# Shaping a minibinder for SsrA-binding protein

The starting design is a helical minibinder of 88 residues, modelled against SsrA-binding protein from the Terrabacteria group. Every structure and every effect on binding here is a computer prediction, not a measurement.

Target: MTSTRSAAATAETNGRQRDRVVTTNRRAFHDYLVVDSVEAGLALTGTEIKSIREGKVTISEAYARIDNNELWLVGSHVSPYSHGNRANHDPDRPRKLLVHKRQLRDLRVNIEQKGMTLVPLRLVLRRGRAKVDIGIVRGKKLYDKREASAERQSRRDVERALRDRD

Starting design: NKLLERFLQLKNNFEFAEVDDDDEDDDFDEMLEEVESKNFKSEDDAFEDLNFALVDFRKSAKRKGKKAGKKKFIKLMKAFLKKFEKNQ

A model of the two together, with the target as the first chain:
Amino acid sequence: MTSTRSAAATAETNGRQRDRVVTTNRRAFHDYLVVDSVEAGLALTGTEIKSIREGKVTISEAYARIDNNELWLVGSHVSPYSHGNRANHDPDRPRKLLVHKRQLRDLRVNIEQKGMTLVPLRLVLRRGRAKVDIGIVRGKKLYDKREASAERQSRRDVERALRDRD
Amino acid sequence: NKLLERFLQLKNNFEFAEVDDDDEDDDFDEMLEEVESKNFKSEDDAFEDLNFALVDFRKSAKRKGKKAGKKKFIKLMKAFLKKFEKNQ
Repeated sequence: MTSTRSAAATAETNGRQRDRVVTTNRRAFHDYLVVDSVEAGLALTGTEIKSIREGKVTISEAYARIDNNELWLVGSHVSPYSHGNRANHDPDRPRKLLVHKRQLRDLRVNIEQKGMTLVPLRLVLRRGRAKVDIGIVRGKKLYDKREASAERQSRRDVERALRDRD
Repeated sequence: NKLLERFLQLKNNFEFAEVDDDDEDDDFDEMLEEVESKNFKSEDDAFEDLNFALVDFRKSAKRKGKKAGKKKFIKLMKAFLKKFEKNQ
């Protein structure tokens, strides 16, 4: 029955039909503490979406900012589309992120009052449309002795959580 | 276990509902099932993937007008730890 495992692996691959993850910013979780996230649409040209469908996009150097009551993704790179005798896009242009007005107001509070930074965590395709998970993050501290105290606190929290909520 | 310490720091940095909703949660069950198919090459892989799973977990709860449940997150964290150890 060795072929049963092959069928199970195929079924697992098909279980992600709703979203296709195109690229991730894995280093964000090492560079920052992620406090929350917001899903945003991404306004793209026809050549940009084609390049993104081919996976030719990077977001690891990108961040989001609010400018004139709009949310913008800055520092993303979308390679020129390979079949573009037509006018191609600027690979590094700022790109508009699409969020609801309420979400924009909340993001502004996080930036201006709480000192948070906005970084892209992941770009996905949902039914052919690009969506970006924008992380609300803050920097990590670089102190060795405070880290030791945080580890002891974490250990106590483990004991409490496991004992109380098993 | 260094991975467990990193996961606990992650847990301590977010607000979770102290009492989980007892309702059926197909999205959460799917997240748990997906853990079984993962192949963690390193602690960093497992940590990064748990972070993305947490993003998805919190997003799913927000969509339902709820705060993410503490017990469900702990269950997810334990599944990641078990799978990481199995992959070693």

The binder's helix 3 lies across target Arg26, Phe29 and His30 and reaches Asp36 and Arg122. Helix 1 touches Leu33 and the target helix bearing Ser154, Arg155 and Val158, while helix 4 meets Leu162. Each round mutates the working design, the best so far, and is compared with it. Mutated positions always belong to the binder.

## Round 1

Q: Does changing glutamate 34 to tryptophan and glutamate 48 to glutamine help or harm predicted binding?

A: It harms it. Glu34 has no lasting target contact, while Glu48 forms a salt bridge with target Arg26 and a hydrogen bond with His30. Glutamine removes that charge and tryptophan adds bulk, but the variant has no reliable placement to show which matters.

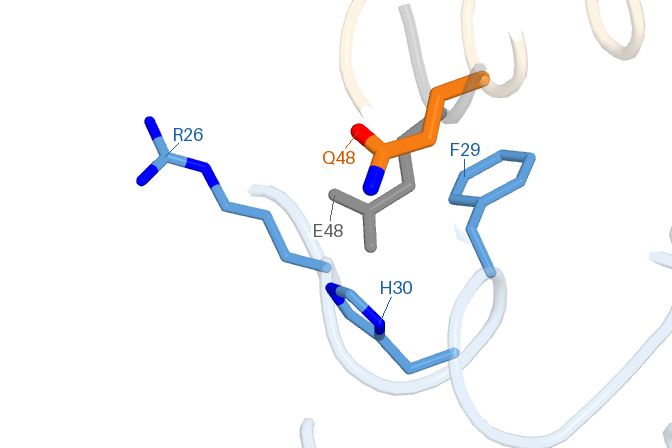
Glutamate 48 to glutamine near target Arg26, Phe29 and His30, with the old side chain gray, the new one orange and target residues blue. The close-ups each come from a single predicted structure, whose polar contacts are dashed; the text follows the consensus of the predictions, so the two can differ.

## Round 2

Q: Is the predicted effect of asparagine 51 to isoleucine with phenylalanine 52 to glutamate enhancing, neutral or detrimental?

A: Strongly detrimental. Both original residues rest on target Phe29, and Phe52 also meets Thr24 and Arg122. The variant's position becomes uncertain. Burying a carboxylate against Phe29 could be costly, though this pair alone cannot establish that.

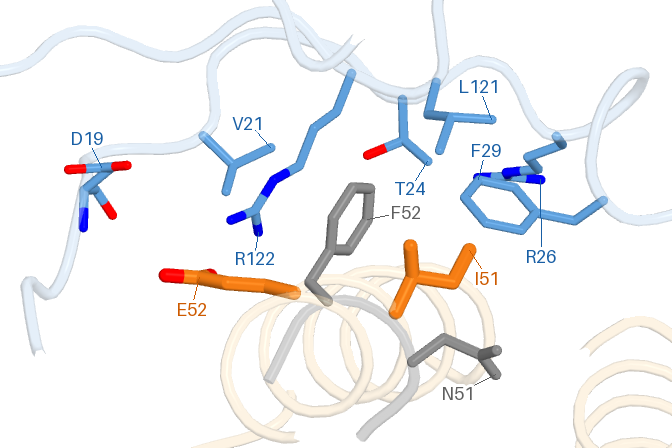
Asparagine 51 to isoleucine and phenylalanine 52 to glutamate near target Thr24, Phe29 and Arg122.

## Round 3

Q: Are arginine 6 to leucine, asparagine 51 to tryptophan and phenylalanine 52 to isoleucine together predicted to be affinity-enhancing, affinity-reducing or affinity-neutral?

A: Sharply affinity-reducing, with no dependable binding arrangement. Leucine cannot make Arg6's hydrogen bond to target His30. Bulky tryptophan and branched isoleucine may also fit poorly against Phe29, so hydrophobicity alone seems insufficient.

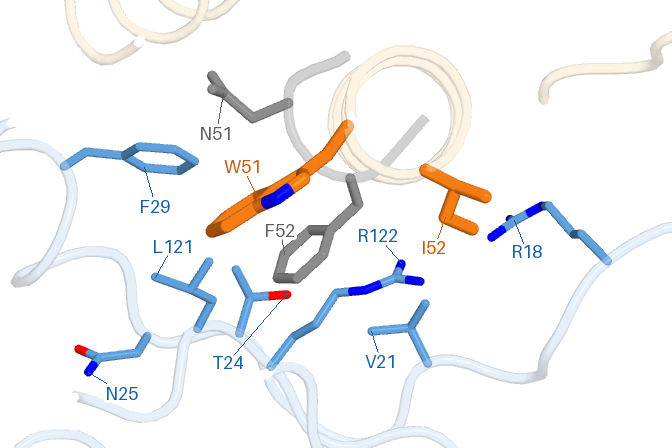
Asparagine 51 to tryptophan and phenylalanine 52 to isoleucine near target Thr24, Phe29 and Arg122.

## Round 4

Q: Does serine 37 to glycine help or harm modelled binding?

A: Neither, really. This helix 2 position makes no persistent target contact with either residue, which probably explains the indifference. The working design keeps serine.

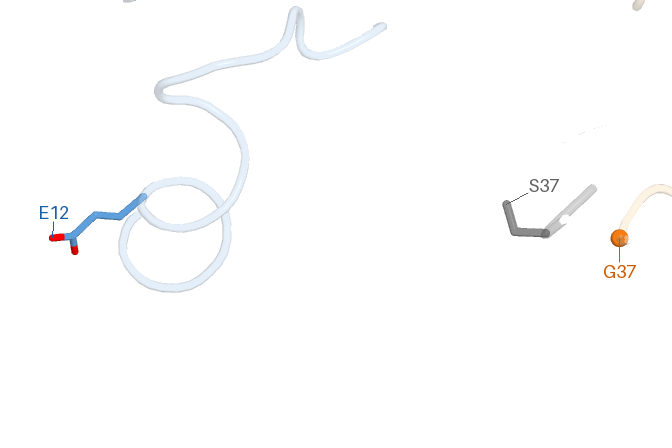
Serine 37 to glycine, with target Glu12.

## Round 5

Q: How does aspartate 45 to proline affect computed affinity?

A: It is highly detrimental. Asp45 only grazes target Arg26, yet the variant cannot be placed with confidence. Proline lacks a backbone amide hydrogen and restricts the chain, so it may disturb helix 3 as well as removing a negative charge.

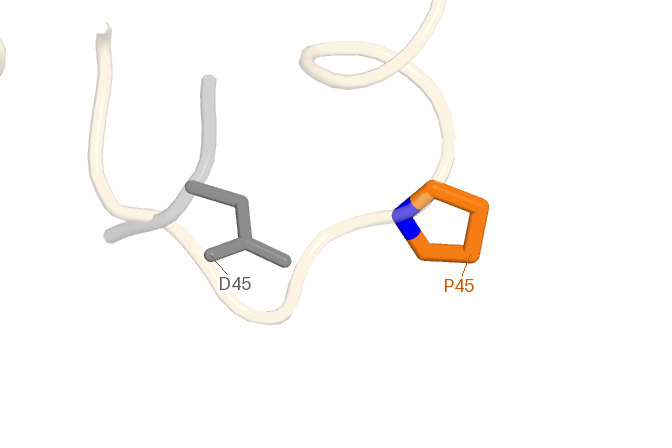
Aspartate 45 to proline, with the variant overlaid on the earlier design's pose and no target residue near enough to draw.

## Round 6

Q: Which way do asparagine 13 to leucine, glutamate 48 to glycine and lysine 62 to methionine move predicted affinity?

A: They are about affinity-neutral and are not kept. Leu13 retains target Leu33 and adds Val35. Gly48 gives up Arg26 and His30 and just brushes Phe29, while Met62 loses the salt bridge to Asp36. New packing, including binder Leu4 on target Leu162, may offset these losses. Glu48's charge appears dispensable here.

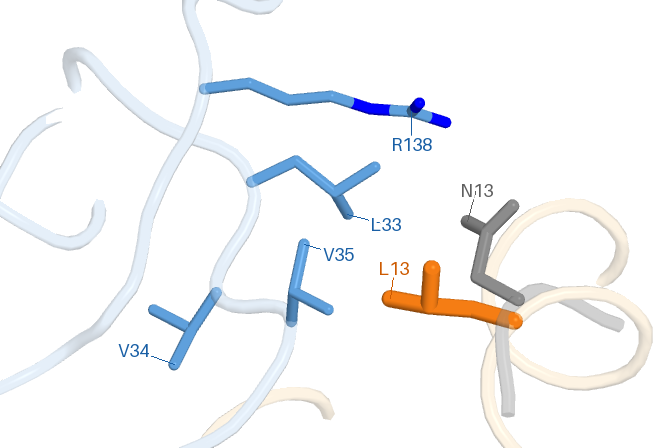
Asparagine 13 to leucine beside target Leu33, Val34, Val35 and Arg138.

## Round 7

Q: Should aspartate 49 to tyrosine with lysine 59 to asparagine be expected to help or harm binding?

A: To harm it badly. Asp49 pairs with target Arg26, and Lys59 with Glu39 and Asp133, despite lying close to positive Arg122 and Arg126. Neither replacement can form salt bridges, which may explain why no convincing complex emerges.

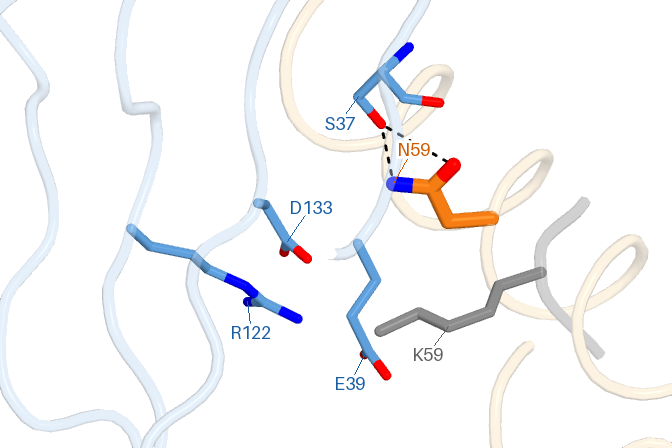
Lysine 59 to asparagine near target Ser37, Glu39, Arg122 and Asp133.

## Round 8

Q: Is glutamate 34 to tyrosine with phenylalanine 47 to histidine enhancing, neutral or detrimental in the prediction?

A: Roughly neutral, so neither is adopted. Position 34 stays off the interface. Phe47 packs against target Phe29 and His30, whereas the smaller, more polar histidine only skims Phe29. Binder Asn13 gains target Tyr143, and binder Asp49 loses its bridge to Arg26. Neither Phe47's packing nor that bridge looks essential.

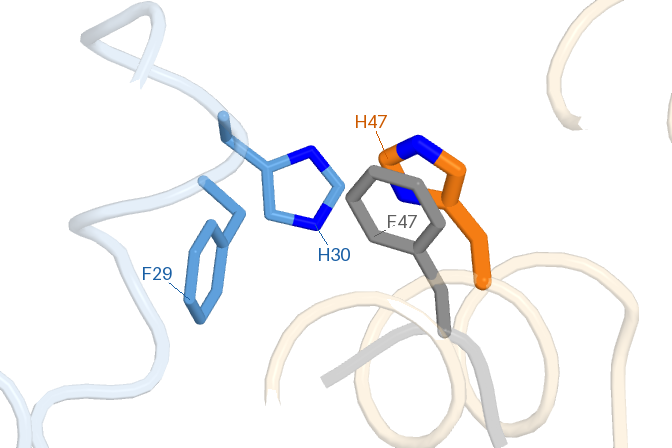
Phenylalanine 47 to histidine beside target Phe29 and His30.

## Round 9

Q: Do phenylalanine 52 to proline and arginine 58 to tyrosine raise, reduce or preserve modelled affinity?

A: They reduce it severely and leave the placement unresolved. Proline removes the ring lying on target Phe29 and may kink helix 3. Tyrosine cannot reproduce Arg58's salt bridge to Asp36 and may miss its hydrogen bond to the Val35 backbone. Either could be responsible.

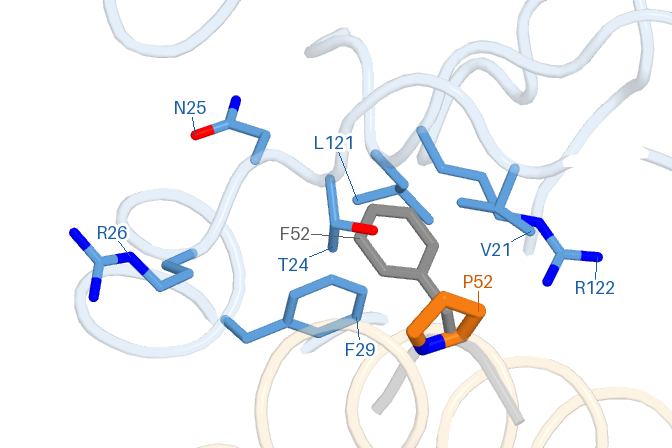
Phenylalanine 52 to proline near target Thr24, Phe29 and Arg122.

## Round 10

Q: Does aspartate 45 to valine with asparagine 51 to arginine help or harm predicted binding?

A: It does great harm, and no trustworthy pose remains. The pair removes a negative charge near target Arg26 and puts a long, positive side chain where Asn51 meets Phe29. Repulsion from Arg26 is plausible but unproven.

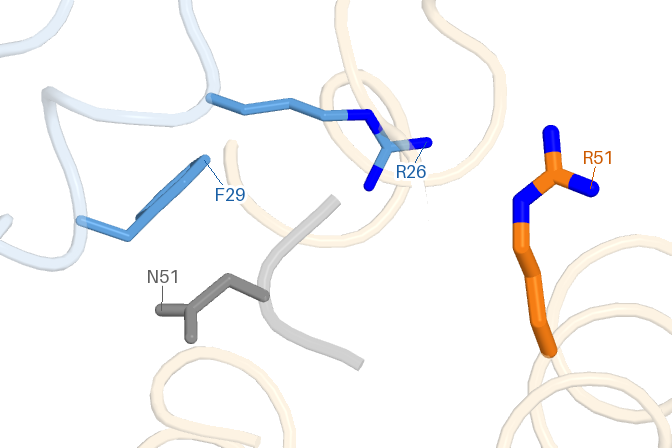
Asparagine 51 to arginine near target Arg26 and Phe29, with the variant overlaid on the earlier design's pose.

## Round 11

Q: Is asparagine 51 to isoleucine, by itself, predicted to be enhancing, neutral or detrimental?

A: Strongly enhancing, and this becomes the working design. Ile51 keeps target Phe29 and adds Val34, a nonpolar pair that probably suits a compact hydrocarbon better than an amide.

The binder also shifts. Its Asp45 replaces Asp49 in bridging to target Arg26, its Phe52 leaves Thr24 and reaches Asp133, and its Val55 meets Ser37. Since round 2 includes this same isoleucine, that loss now points to glutamate at 52.

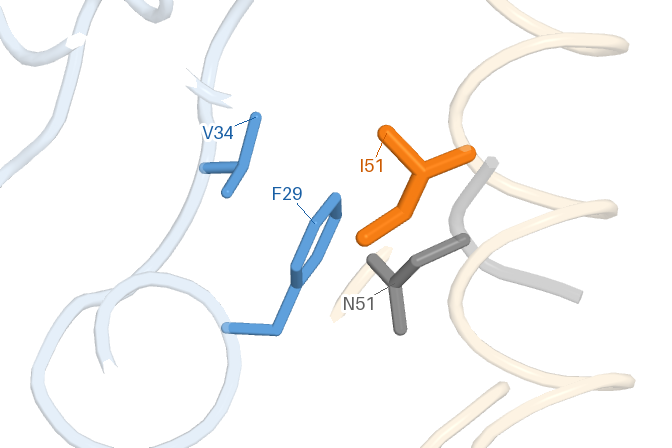
Asparagine 51 to isoleucine against target Phe29 and Val34.

## Round 12

Q: What do lysine 11 to phenylalanine, phenylalanine 52 to leucine and lysine 78 to leucine do to computed affinity?

A: They are affinity-reducing and are dropped. Phe11 touches target Ser154, as lysine does. Leu52 holds Phe29 and Arg122 but loses Leu121 and Asp133. Leu78 packs against Ala161 and Leu162 but forfeits lysine's hydrogen bond to the Ala161 backbone. Binder Asn13 also loses its bond to target Arg138. No single cause can be picked out.

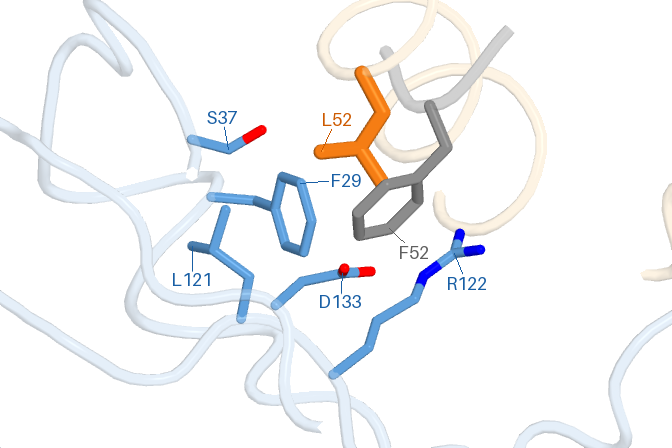
Phenylalanine 52 to leucine near target Phe29, Leu121, Arg122 and Asp133.

## Round 13

Q: Does leucine 8 to isoleucine with glutamate 48 to isoleucine help or harm modelled binding?

A: It helps, and both enter the working design. Ile8 keeps leucine's contacts with target Arg155 and Val158. Ile48 gives up the salt bridge to Arg26 but still packs against Arg26 and Phe29, perhaps because hydrocarbon suits the ring and arginine's nonpolar stem. Binder Arg6 also gains a hydrogen bond to the target Phe29 backbone. The two mutations share the credit.

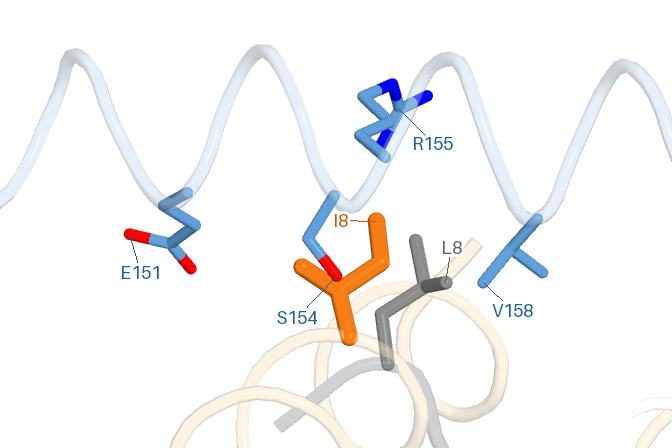
Leucine 8 to isoleucine near target Glu151, Ser154, Arg155 and Val158.

## Round 14

Q: Is the expected effect of leucine 4 to valine, lysine 70 to arginine and leucine 81 to phenylalanine enhancing, neutral or detrimental?

A: Detrimental, so the working design stands. The shorter Val4 trades target Val158 and Glu159 for Leu162, which position 81 touches with either residue. Arg70 turns a glancing contact with Asp157 into a salt bridge. That gain may be outweighed as binder Arg6 and Phe47 both lose their contacts with target Phe29.

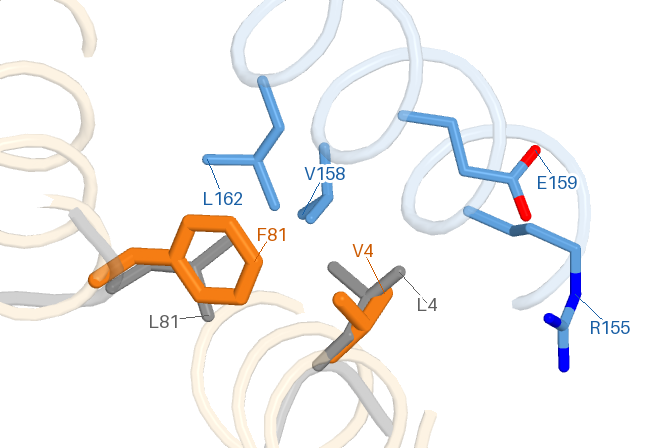
Leucine 4 to valine and leucine 81 to phenylalanine near target Val158, Glu159 and Leu162.

## Round 15

Q: Are asparagine 12 to serine, phenylalanine 52 to leucine and lysine 62 to arginine predicted to be affinity-enhancing, affinity-reducing or affinity-neutral?

A: Affinity-enhancing, and all are kept. Ser12 exchanges asparagine's hydrogen bond to target Ser154 for packing against Ala150 and Glu151, while binder Ile8's backbone now bonds to Ser154. Arg62 forms a salt bridge with Asp36, which Lys62 no longer reaches in the working design. Leu52 again holds Phe29 and Arg122. Given round 12, leucine looks tolerated there, without being shown to cause the gain.

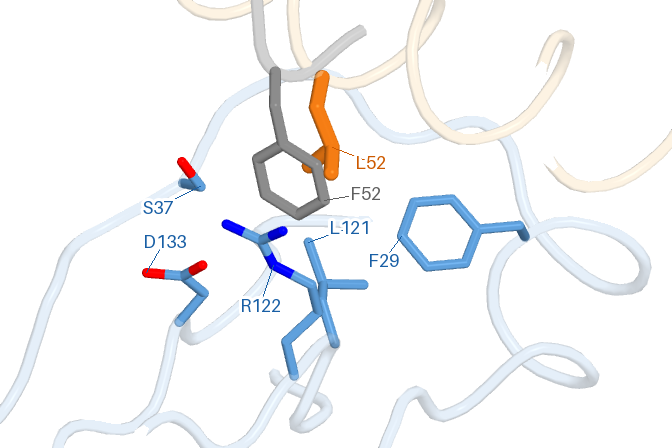
Phenylalanine 52 to leucine near target Phe29, Ser37, Leu121 and Arg122.

## What this target wants

The best design combines the mutations of rounds 11, 13 and 15. It has a confidently modelled interface and is predicted to bind far better than the start.

Final design: NKLLERFIQLKSNFEFAEVDDDDEDDDFDEMLEEVESKNFKSEDDAFIDLILALVDFRKSARRKGKKAGKKKFIKLMKAFLKKFEKNQ

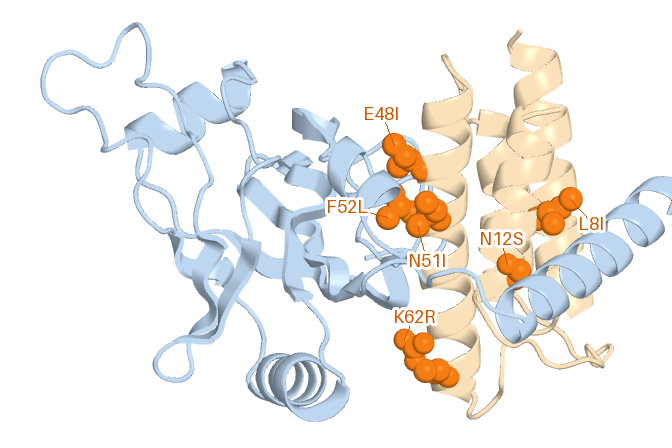
The final complex, with the target pale blue, the binder pale orange and side chains that differ from the start as orange spheres.

The predictions favor nonpolar side chains at binder positions 48, 51 and 52, gathered around target Phe29. Isoleucine at 51, which also reaches Val34, has the clearest support, while 52 accepts phenylalanine or leucine. Polar partners frame this core: binder Asp44 and Asp45 pair with target Arg26, Arg62 pairs with Asp36, and Arg58 bonds to the Val35 backbone.

Along the target helix from Ser154 to Leu162, the favored design packs with Leu4, Ile8, Ile74 and Met77. Its Glu5 pairs with target Arg155, its Lys11 and Lys70 with Asp157, and its Lys78 bonds to the Ala161 backbone.

The predictions argue against proline in helix 3 and glutamate at 52. Less certainly, because these come only in combinations, they also disfavor tryptophan or arginine at 51 and removing the charges at 58 or 59.